Student: The target is cytochrome c from Nitrospirota.

Target sequence: MIRQAAVPLLFFSALLASGCAEPKTASGINGVTPVHLPDVRTPVQLDADARQEHRAVMLQHLETVQAIVAALADEDYRLAQGLTETHLGFFMHRHAMARQQPENFPPAYHDLAMAHHEAAEKLADAMPSRDLKQILPEFNKVLKACVACHLEYKLRSS

Starting binder sequence: SELEDLINEFPDKFFESMDLLFAIANKISKKVTNDIFRAQWPAYQIWKKAVDNYIEKGDEKSEKDAIKKIKKAIKQMDKIIALIKKLEKEN

A model of the two together, with the target as the first chain:
Amino acid sequence: MIRQAAVPLLFFSALLASGCAEPKTASGINGVTPVHLPDVRTPVQLDADARQEHRAVMLQHLETVQAIVAALADEDYRLAQGLTETHLGFFMHRHAMARQQPENFPPAYHDLAMAHHEAAEKLADAMPSRDLKQILPEFNKVLKACVACHLEYKLRSS
Amino acid sequence: SELEDLINEFPDKFFESMDLLFAIANKISKKVTNDIFRAQWPAYQIWKKAVDNYIEKGDEKSEKDAIKKIKKAIKQMDKIIALIKKLEKEN
């Protein structure tokens, strides 16, 4: 049932990825805004293996968020806690970051990443309450931290 | 030290299990995937509690206790890794 409702908002991902992969010609033609919006995010330069690892980790984070929502919908708070702690908290971050050339990220990126994983730890701590009124505000803080980082940074292509 | 090596060995095994699991996730059911997650959690808790206790107390007793418990957690992760590898061959 849930999967039958997933008719694809994903059709436009490829267009966005294509738009992000190359330097943008952001100069407007006189009086006409370019079809694409300028990407003003701060680029992060990684080698090819580190870029692939970073993209894989971001997909894993999205899959983890979906799995947490599913666990909460099933009222499986123990599973939701485990997923949050081991996949979104500091445990996963330290291992994954070591494989992504952490020295190439600016200090402000690491500050945002630390805030995100700290929020994830607090979300995990809330799961034993089995109370969505306590859990969902912490979950929202985690998602806001994800969005804040994605609004600020991008991987530089090649 | 033996304890430092064990503290680091558990995360390495955990992440190996994750890499292996995600490589086959599209070939196995969500129920099986969730059962593996449920098995990983107790092993993680054993490791985490042992590490935290050693950091808090820092004495010879907590060090010996941590070594024993972390070895147990690693053994549980080895079983989980073996299970995932078996699932990979069956799919």
């Amino acid at each position: 049932m849930i999967r039958q409702a997933a008719v694809p908002l994903l059709f436009f991902s490829a267009l966005l990825a294509s738009g992000c992969a190359e330097p943008k010609t952001a100069s407007g033609i006189n009086g006409v805004t370019p079809v694409h919006l300028p990407d003003v995010r701060t680029p992060v330069q990684l080698d090819a293996d580190a870029r692939q690892e970073h993209r894989a980790v971001m997909l894993q984070h999205l899959e983890t968020v979906q799995a947490i929502v599913a666990a909460l919908a099933d009222e499986d708070y123990r599973l939701a806690q485990g997923l949050t702690e081991t996949h979104l908290g500091f445990f996963m971050h330290r291992h994954a970051m070591a494989r992504q050339q952490p020295e190439n990220f600016p200090p402000a990126y690491h500050d945002l990443a630390m805030a995100h994983h700290e929020a994830a730890e607090k979300l995990a701590d809330a799961m034993p309450s089995r109370d969505l009124k306590q859990i969902l505000p912490e979950f929202n803080k985690v998602l806001k931290a994800c969005v804040a980082c994605h609004l600020e940074y991008k991987l530089r292509s090649s | 030290s033996e304890l430092e090596d064990l503290i680091n060995e558990f995360p390495d095994k955990f992440f190996e299990s994750m890499d292996l699991l995600f490589a086959i996730a599209n070939k196995i059911s969500k129920k099986v995937t969730n059962d593996i997650f449920r098995a990983q959690w107790p092993a993680y808790q054993i490791w985490k509690k042992a590490v935290d206790n050693y950091i808090e107390k820092g004495d010879e007793k907590s060090e010996k206790d941590a070594i024993k418990k972390i070895k147990k957690a690693i053994k549980q992760m080895d079983k989980i890794i073996a299970l995932i590898k078996k699932l990979e061959k069956e799919n």

Tutor: All structures and binding effects here are model predictions, and experiments might show something different.

Student: What does Y44W do in the binder's second helix?

Tutor: Y44 hydrogen-bonds to the target's E85 and rests against E85, T86 and F91. With tryptophan there, predicted binding is far weaker. The model cannot place this candidate reliably, so its contacts are unknown. The larger ring may not fit, and it lacks tyrosine's hydroxyl.

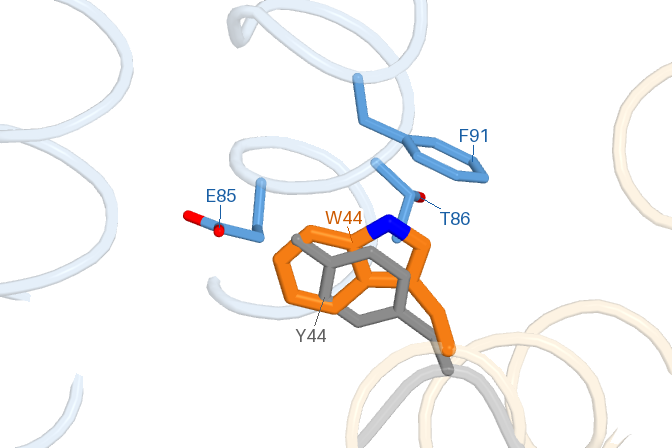
Y44W overlaid on the parent's pose near target E85, T86 and F91, with the old side chain gray, the new one orange and target residues blue. These views use one predicted model apiece and draw its polar contacts as dashes; only those that persist from model to model count as bonds in the text.

Student: What about M18K, W41Y and K89R together?

Tutor: M18, in the first helix, lies against the target's H87. W41, in the second, covers target R78, Q81, G82, E85 and T86, while K89, in the third, has no lasting contact. This candidate is predicted to bind more tightly and becomes the parent sequence. In a shifted pose, K18 keeps the H87 contact and hydrogen-bonds to target Q60, and Y41 hydrogen-bonds to E85. R89 stays off the target. The new polar bonds may explain the gain, but no substitution can be credited alone.

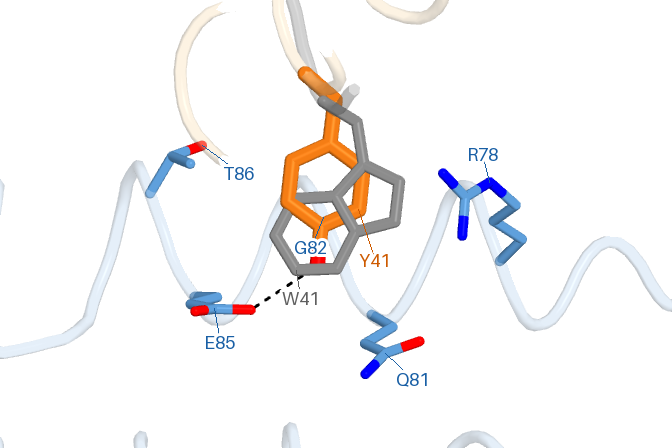
W41Y beside target R78, Q81, G82, E85 and T86.

Student: And if that new lysine changes again, with K18H?

Tutor: K18 links the target's Q60 and H87. Histidine is computed to be favorable and is carried into the parent sequence. H18 hydrogen-bonds to both residues and also meets target M92. As the pose adjusts, the binder's F14 gains M92, while its F10 slips from target F91. A compact ring that can both donate and accept hydrogen bonds probably suits this polar spot.

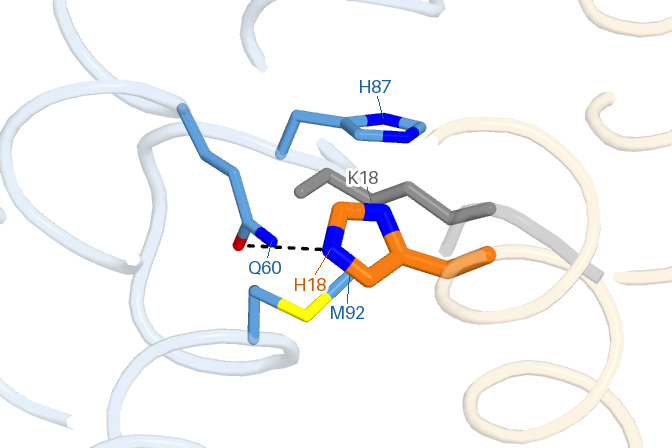
K18H with target Q60, H87 and M92.

Student: How does the binder fare with F14V, F15G and F37V?

Tutor: In the first helix, F14 contacts target T86, H87, F91 and M92, and F15 contacts F91, M92 and H95. In the second, F37 sits against target L83 and H87. The candidate is much less likely to bind, by the model, and no dependable complex emerges. Removing three rings probably strips away much of the buried nonpolar surface, and glycine may also loosen the helix.

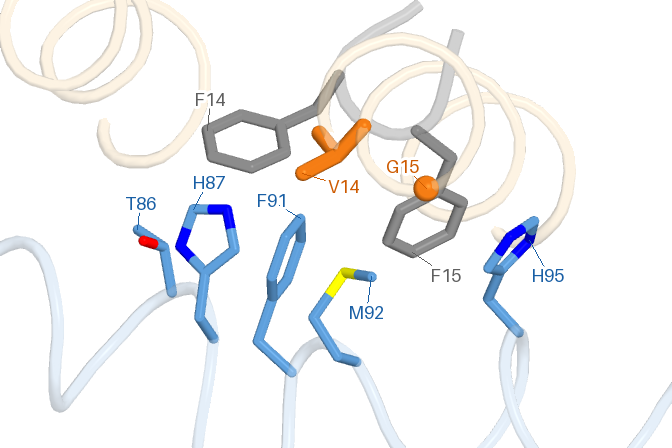
F14V and F15G near target T86, H87, F91, M92 and H95.

Student: Suppose the substitutions are F10E, F14Y and R38S?

Tutor: F10 only grazes the target's F91, F14 lies in the patch around it, and R38 forms a salt bridge with target D76 while leaning on L79. The combination is predicted to be strongly deleterious. E10 still grazes F91, and Y14 keeps its neighbors and adds a hydrogen bond to T86. But S38 loses the salt bridge and hardly reaches L79, and the binder's Y41 loses a hydrogen bond to target Q81. The lost charge pair is a plausible cause, though burying a hydroxyl could also cost something.

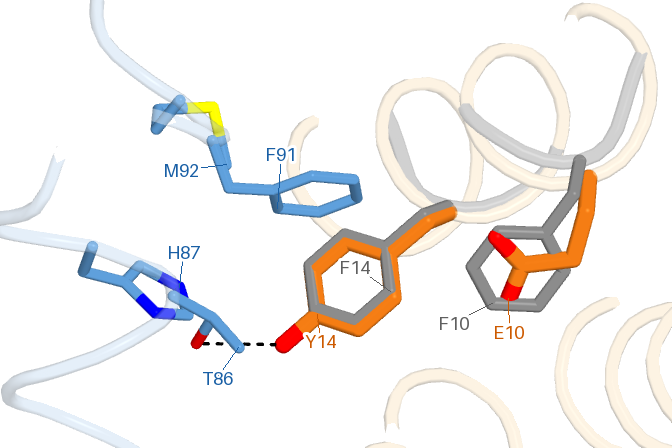
F14Y and F10E near target T86, H87, F91 and M92, with the parent overlaid on the new pose.

Student: What happens with F10P, F15V and D19Q, all in the first helix?

Tutor: F10 and D19 are peripheral, brushing target F91 and target H95 and R99, respectively, while F15 lies firmly against F91, M92 and H95. Predicted binding drops sharply. P10 has no steady partner, V15 only skims target Q60, M92 and H95, and Q19 skims A56. The binder's P11 and D12 pick up contacts around H95 and R99, but its F14, H18 and F22 lose F91, M92 and Q60, respectively. Valine is probably too short to replace the ring, and proline may distort the helix.

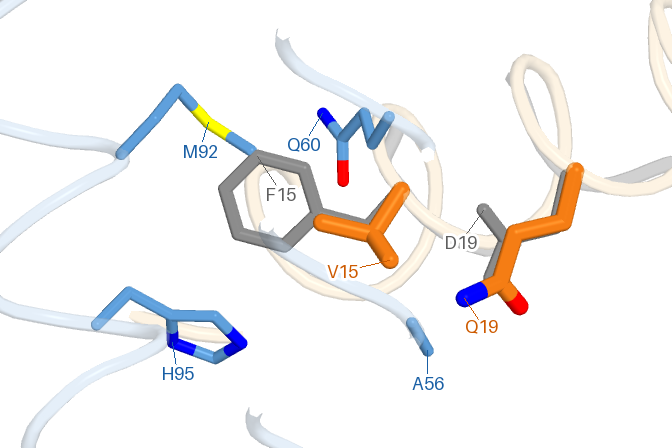
F15V and D19Q near target A56, Q60, M92 and H95, with the parent overlaid on the new pose.

Student: What about A25L by itself?

Tutor: A25, in the first helix, makes no regular contact with the target. Leucine is computed to be highly unfavorable in this parent sequence. The model gives no trustworthy arrangement of the two proteins, so contacts cannot explain the result.

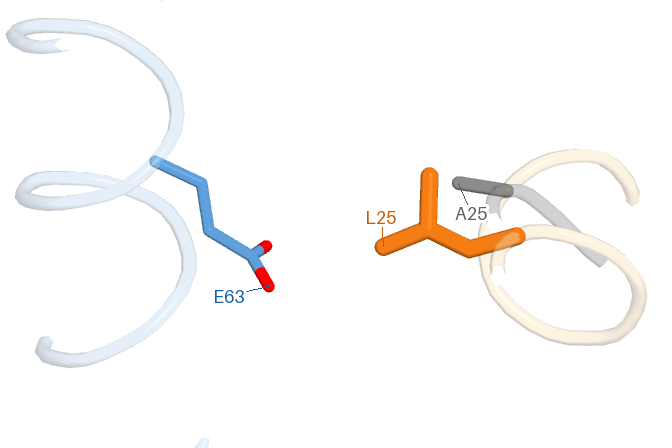
A25L overlaid on the parent's pose near target E63.

Student: How do F15S, F37V and Y41H turn out?

Tutor: F15 sits on the target's F91, M92 and H95, and F37 on L83 and H87. Y41 spans R78, Q81, G82, E85 and T86, hydrogen-bonding to Q81 and E85. This candidate is predicted to bind far more weakly. The pose moves, S15 loses F91, V37 scarcely reaches L83, and H41 meets only target L79 and G82. The binder's F10 regains F91, but that apparently cannot offset three smaller side chains.

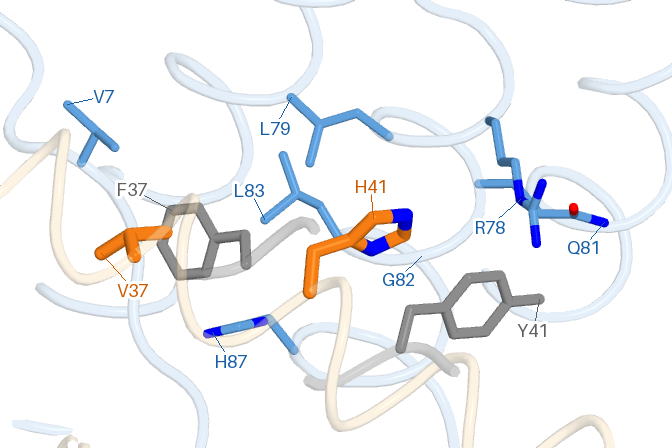
Y41H and F37V with target V7, R78, L79, Q81, G82, L83 and H87.

Student: Does the charge reversal D5K matter?

Tutor: D5 lies early in the first helix, away from the target. The substitution is predicted to be about neutral, and the parent sequence stays as it is. K5 finds no partner either, which probably explains the indifference to charge.

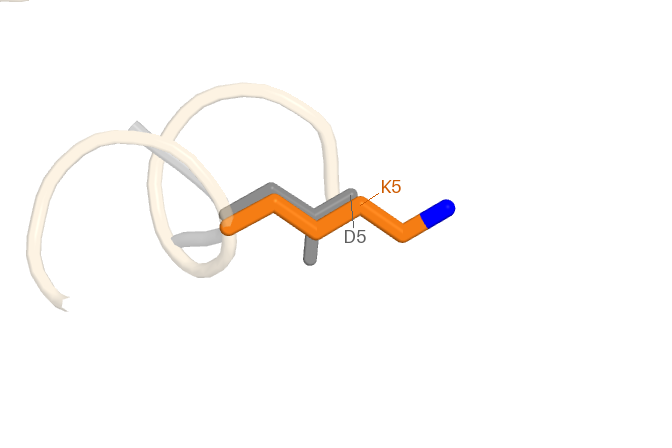
D5K, with no target residue close enough to draw.

Student: And V32T?

Tutor: V32, in the second helix, has no persistent target contact. Predicted binding is essentially unchanged, so the substitution is not kept. T32 also stays clear of the target, and its similar shape probably disturbs little.

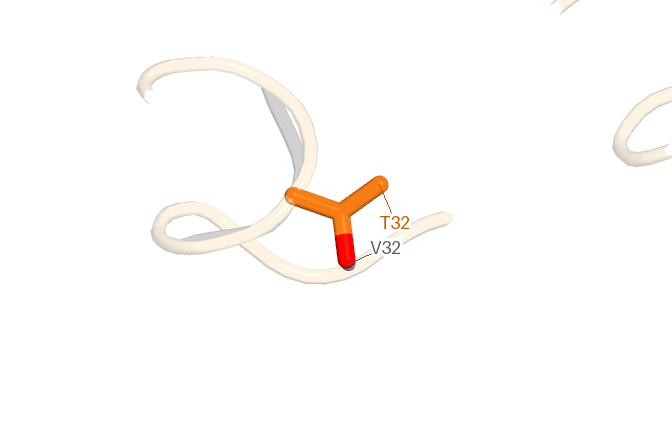
V32T, with no target residue near enough to show.

Student: What comes of F10Q, F37I and Y44K?

Tutor: F10 brushes the target's F91, F37 contacts L83 and H87, and Y44 joins E85, T86 and F91. By the model, binding becomes much less likely, with no reliable pose. Lysine could in principle pair with E85, but it would not offer F91 a flat ring. That may matter, as may the smaller side chain at 37.

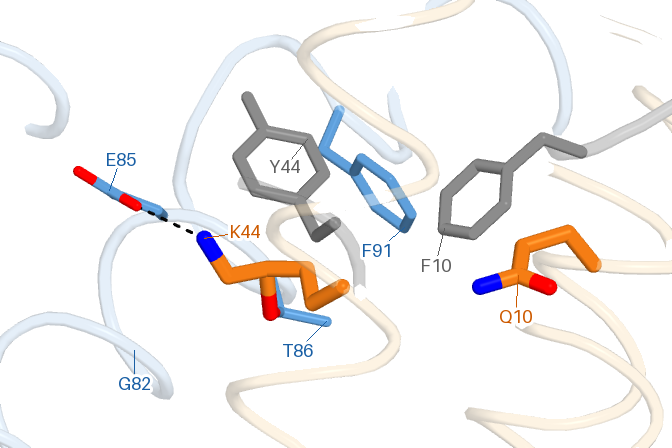
Y44K and F10Q near target G82, E85, T86 and F91.

Student: What about F14K, K30R and N34H?

Tutor: F14 nestles among target T86, H87, F91 and M92. In the second helix, K30 has no steady partner and N34 touches target L79. The set is computed to be very unfavorable, and the model settles on no convincing complex. Burying a charge at 14 is a likely problem, although the three effects cannot be separated.

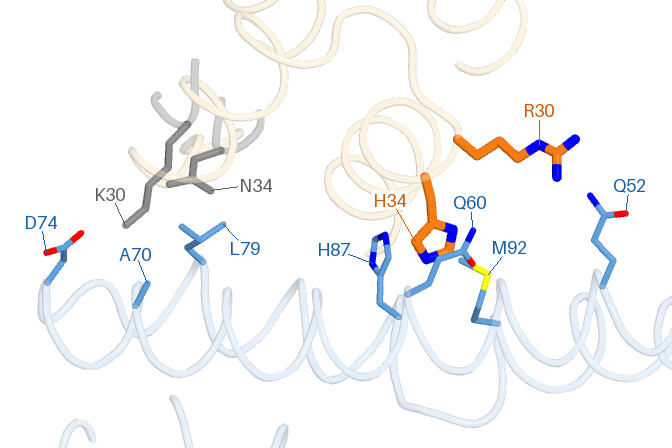
N34H and K30R overlaid on the parent's pose, with target Q52, Q60, A70, D74, L79, H87 and M92.

Student: And P11R, D19W and Y44R?

Tutor: P11 and Y44 both touch the target's F91, with Y44 also bonding to E85, while D19 just reaches H95 and R99. Predicted binding is much weaker, and the binder's placement is uncertain. Two arginines may be poor neighbors for nonpolar F91. Every replacement of Y44 so far accompanies a large predicted loss, though only tryptophan appears alone.

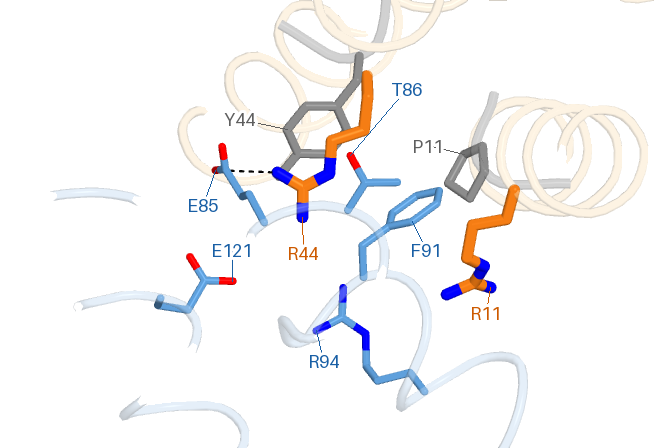
Y44R and P11R near target E85, T86, F91, R94 and E121.

Student: What do F15H, Y41L and Q45E do?

Tutor: F15 contacts target F91, M92 and H95, Y41 bonds to Q81 and E85, and Q45, a helical turn along, hydrogen-bonds to target R78. Together they are predicted to be severely deleterious. H15 loses F91, L41 keeps only G82, and E45 forms no stable pair with R78 despite the opposite charge. The binder's F10 gains F91, but its N34 leaves L79. Losing these contacts along the second helix probably weakens its hold.

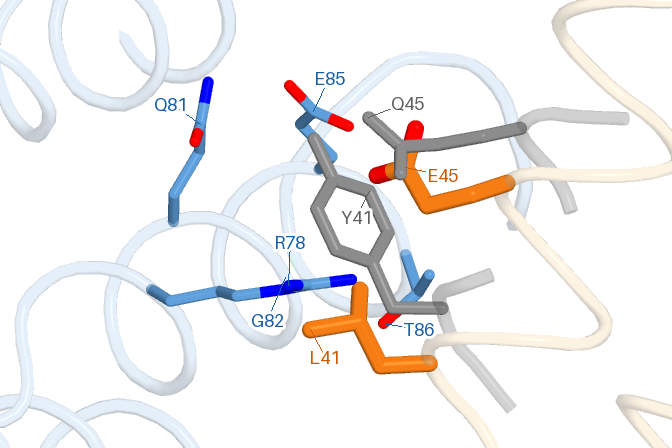
Y41L and Q45E beside target R78, Q81, G82, E85 and T86.

Student: How about A25L, V32T and F37W?

Tutor: A25 and V32 have no regular target contacts, and F37 lies against target L83 and H87. This candidate is more likely to bind, by the model, and all three substitutions enter the parent sequence. L25 now touches target E63, W37 trades H87 for A67 while keeping L83, and T32 remains off the interface. The larger ring may fill space beside the small A67. Since A25L alone is predicted to be very harmful and V32T neutral, leucine's effect seems to depend on its company. F37W never appears alone, so its share is unknown.

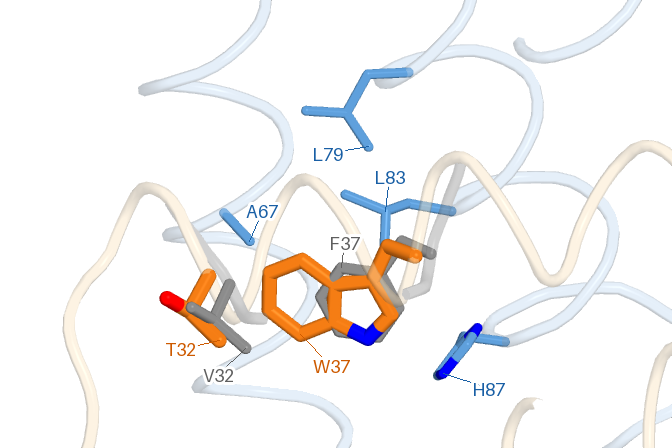
F37W and V32T, with target A67, L79, L83 and H87.

Student: What does Y41S do?

Tutor: Y41 still covers the target's R78, Q81, G82, E85 and T86, with hydrogen bonds to Q81 and E85. With serine, the binder is predicted to bind much more weakly. S41 only skims G82, the pose shifts, and the binder's Y44 and Q45 lose their hydrogen bonds to E85 and R78. A hydroxyl alone is evidently insufficient. The ring probably fills the space over glycine and holds its neighbors in position.

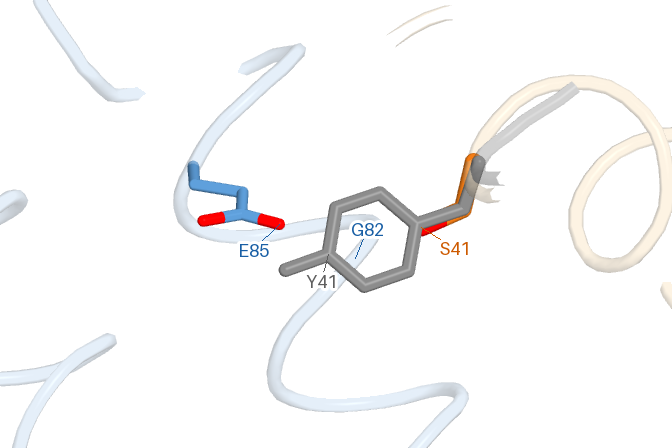
Y41S near target G82 and E85, with the parent overlaid on the new pose.

Student: Which candidate is best overall?

Tutor: The one carrying M18H, A25L, V32T, F37W, W41Y and K89R. Its predicted binding is far stronger than the starting binder's, and the model is confident in its interface.

Final sequence: SELEDLINEFPDKFFESHDLLFAILNKISKKTTNDIWRAQYPAYQIWKKAVDNYIEKGDEKSEKDAIKKIKKAIKQMDKIIALIKKLEREN

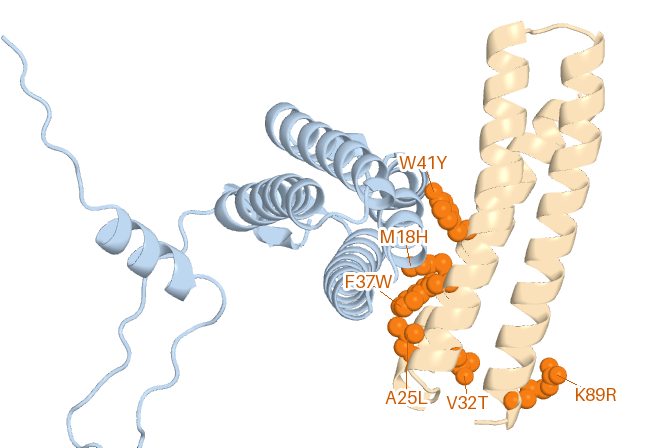
The final complex, with the target pale blue, the binder pale orange and side chains that differ from the start as orange spheres.

Student: So what does this target want from a binder?

Tutor: The predictions favor aromatic side chains against its helices, with hydrogen bonds alongside. The binder's F14, F15 and Y44 surround target F91, helped by P11 and W47. Tyrosine suits 41 and 44, supplying both a broad surface and a bond to target E85. Histidine at 18 bridges target Q60 and H87, and tryptophan at 37, accompanied by L25, covers A67 and L83. At the edges, binder R38 and K30 pair with target D76 and D74, and Q45 bonds to R78, though these contributions are not isolated.

The predictions argue against shrinking the rings at 15, 37 and 41, placing charges at 14 or 44, enlarging Y44 to tryptophan, or adding L25 on its own. Several of these cautions rest on combined substitutions. The changes at 5 and 32, away from the target, make little predicted difference.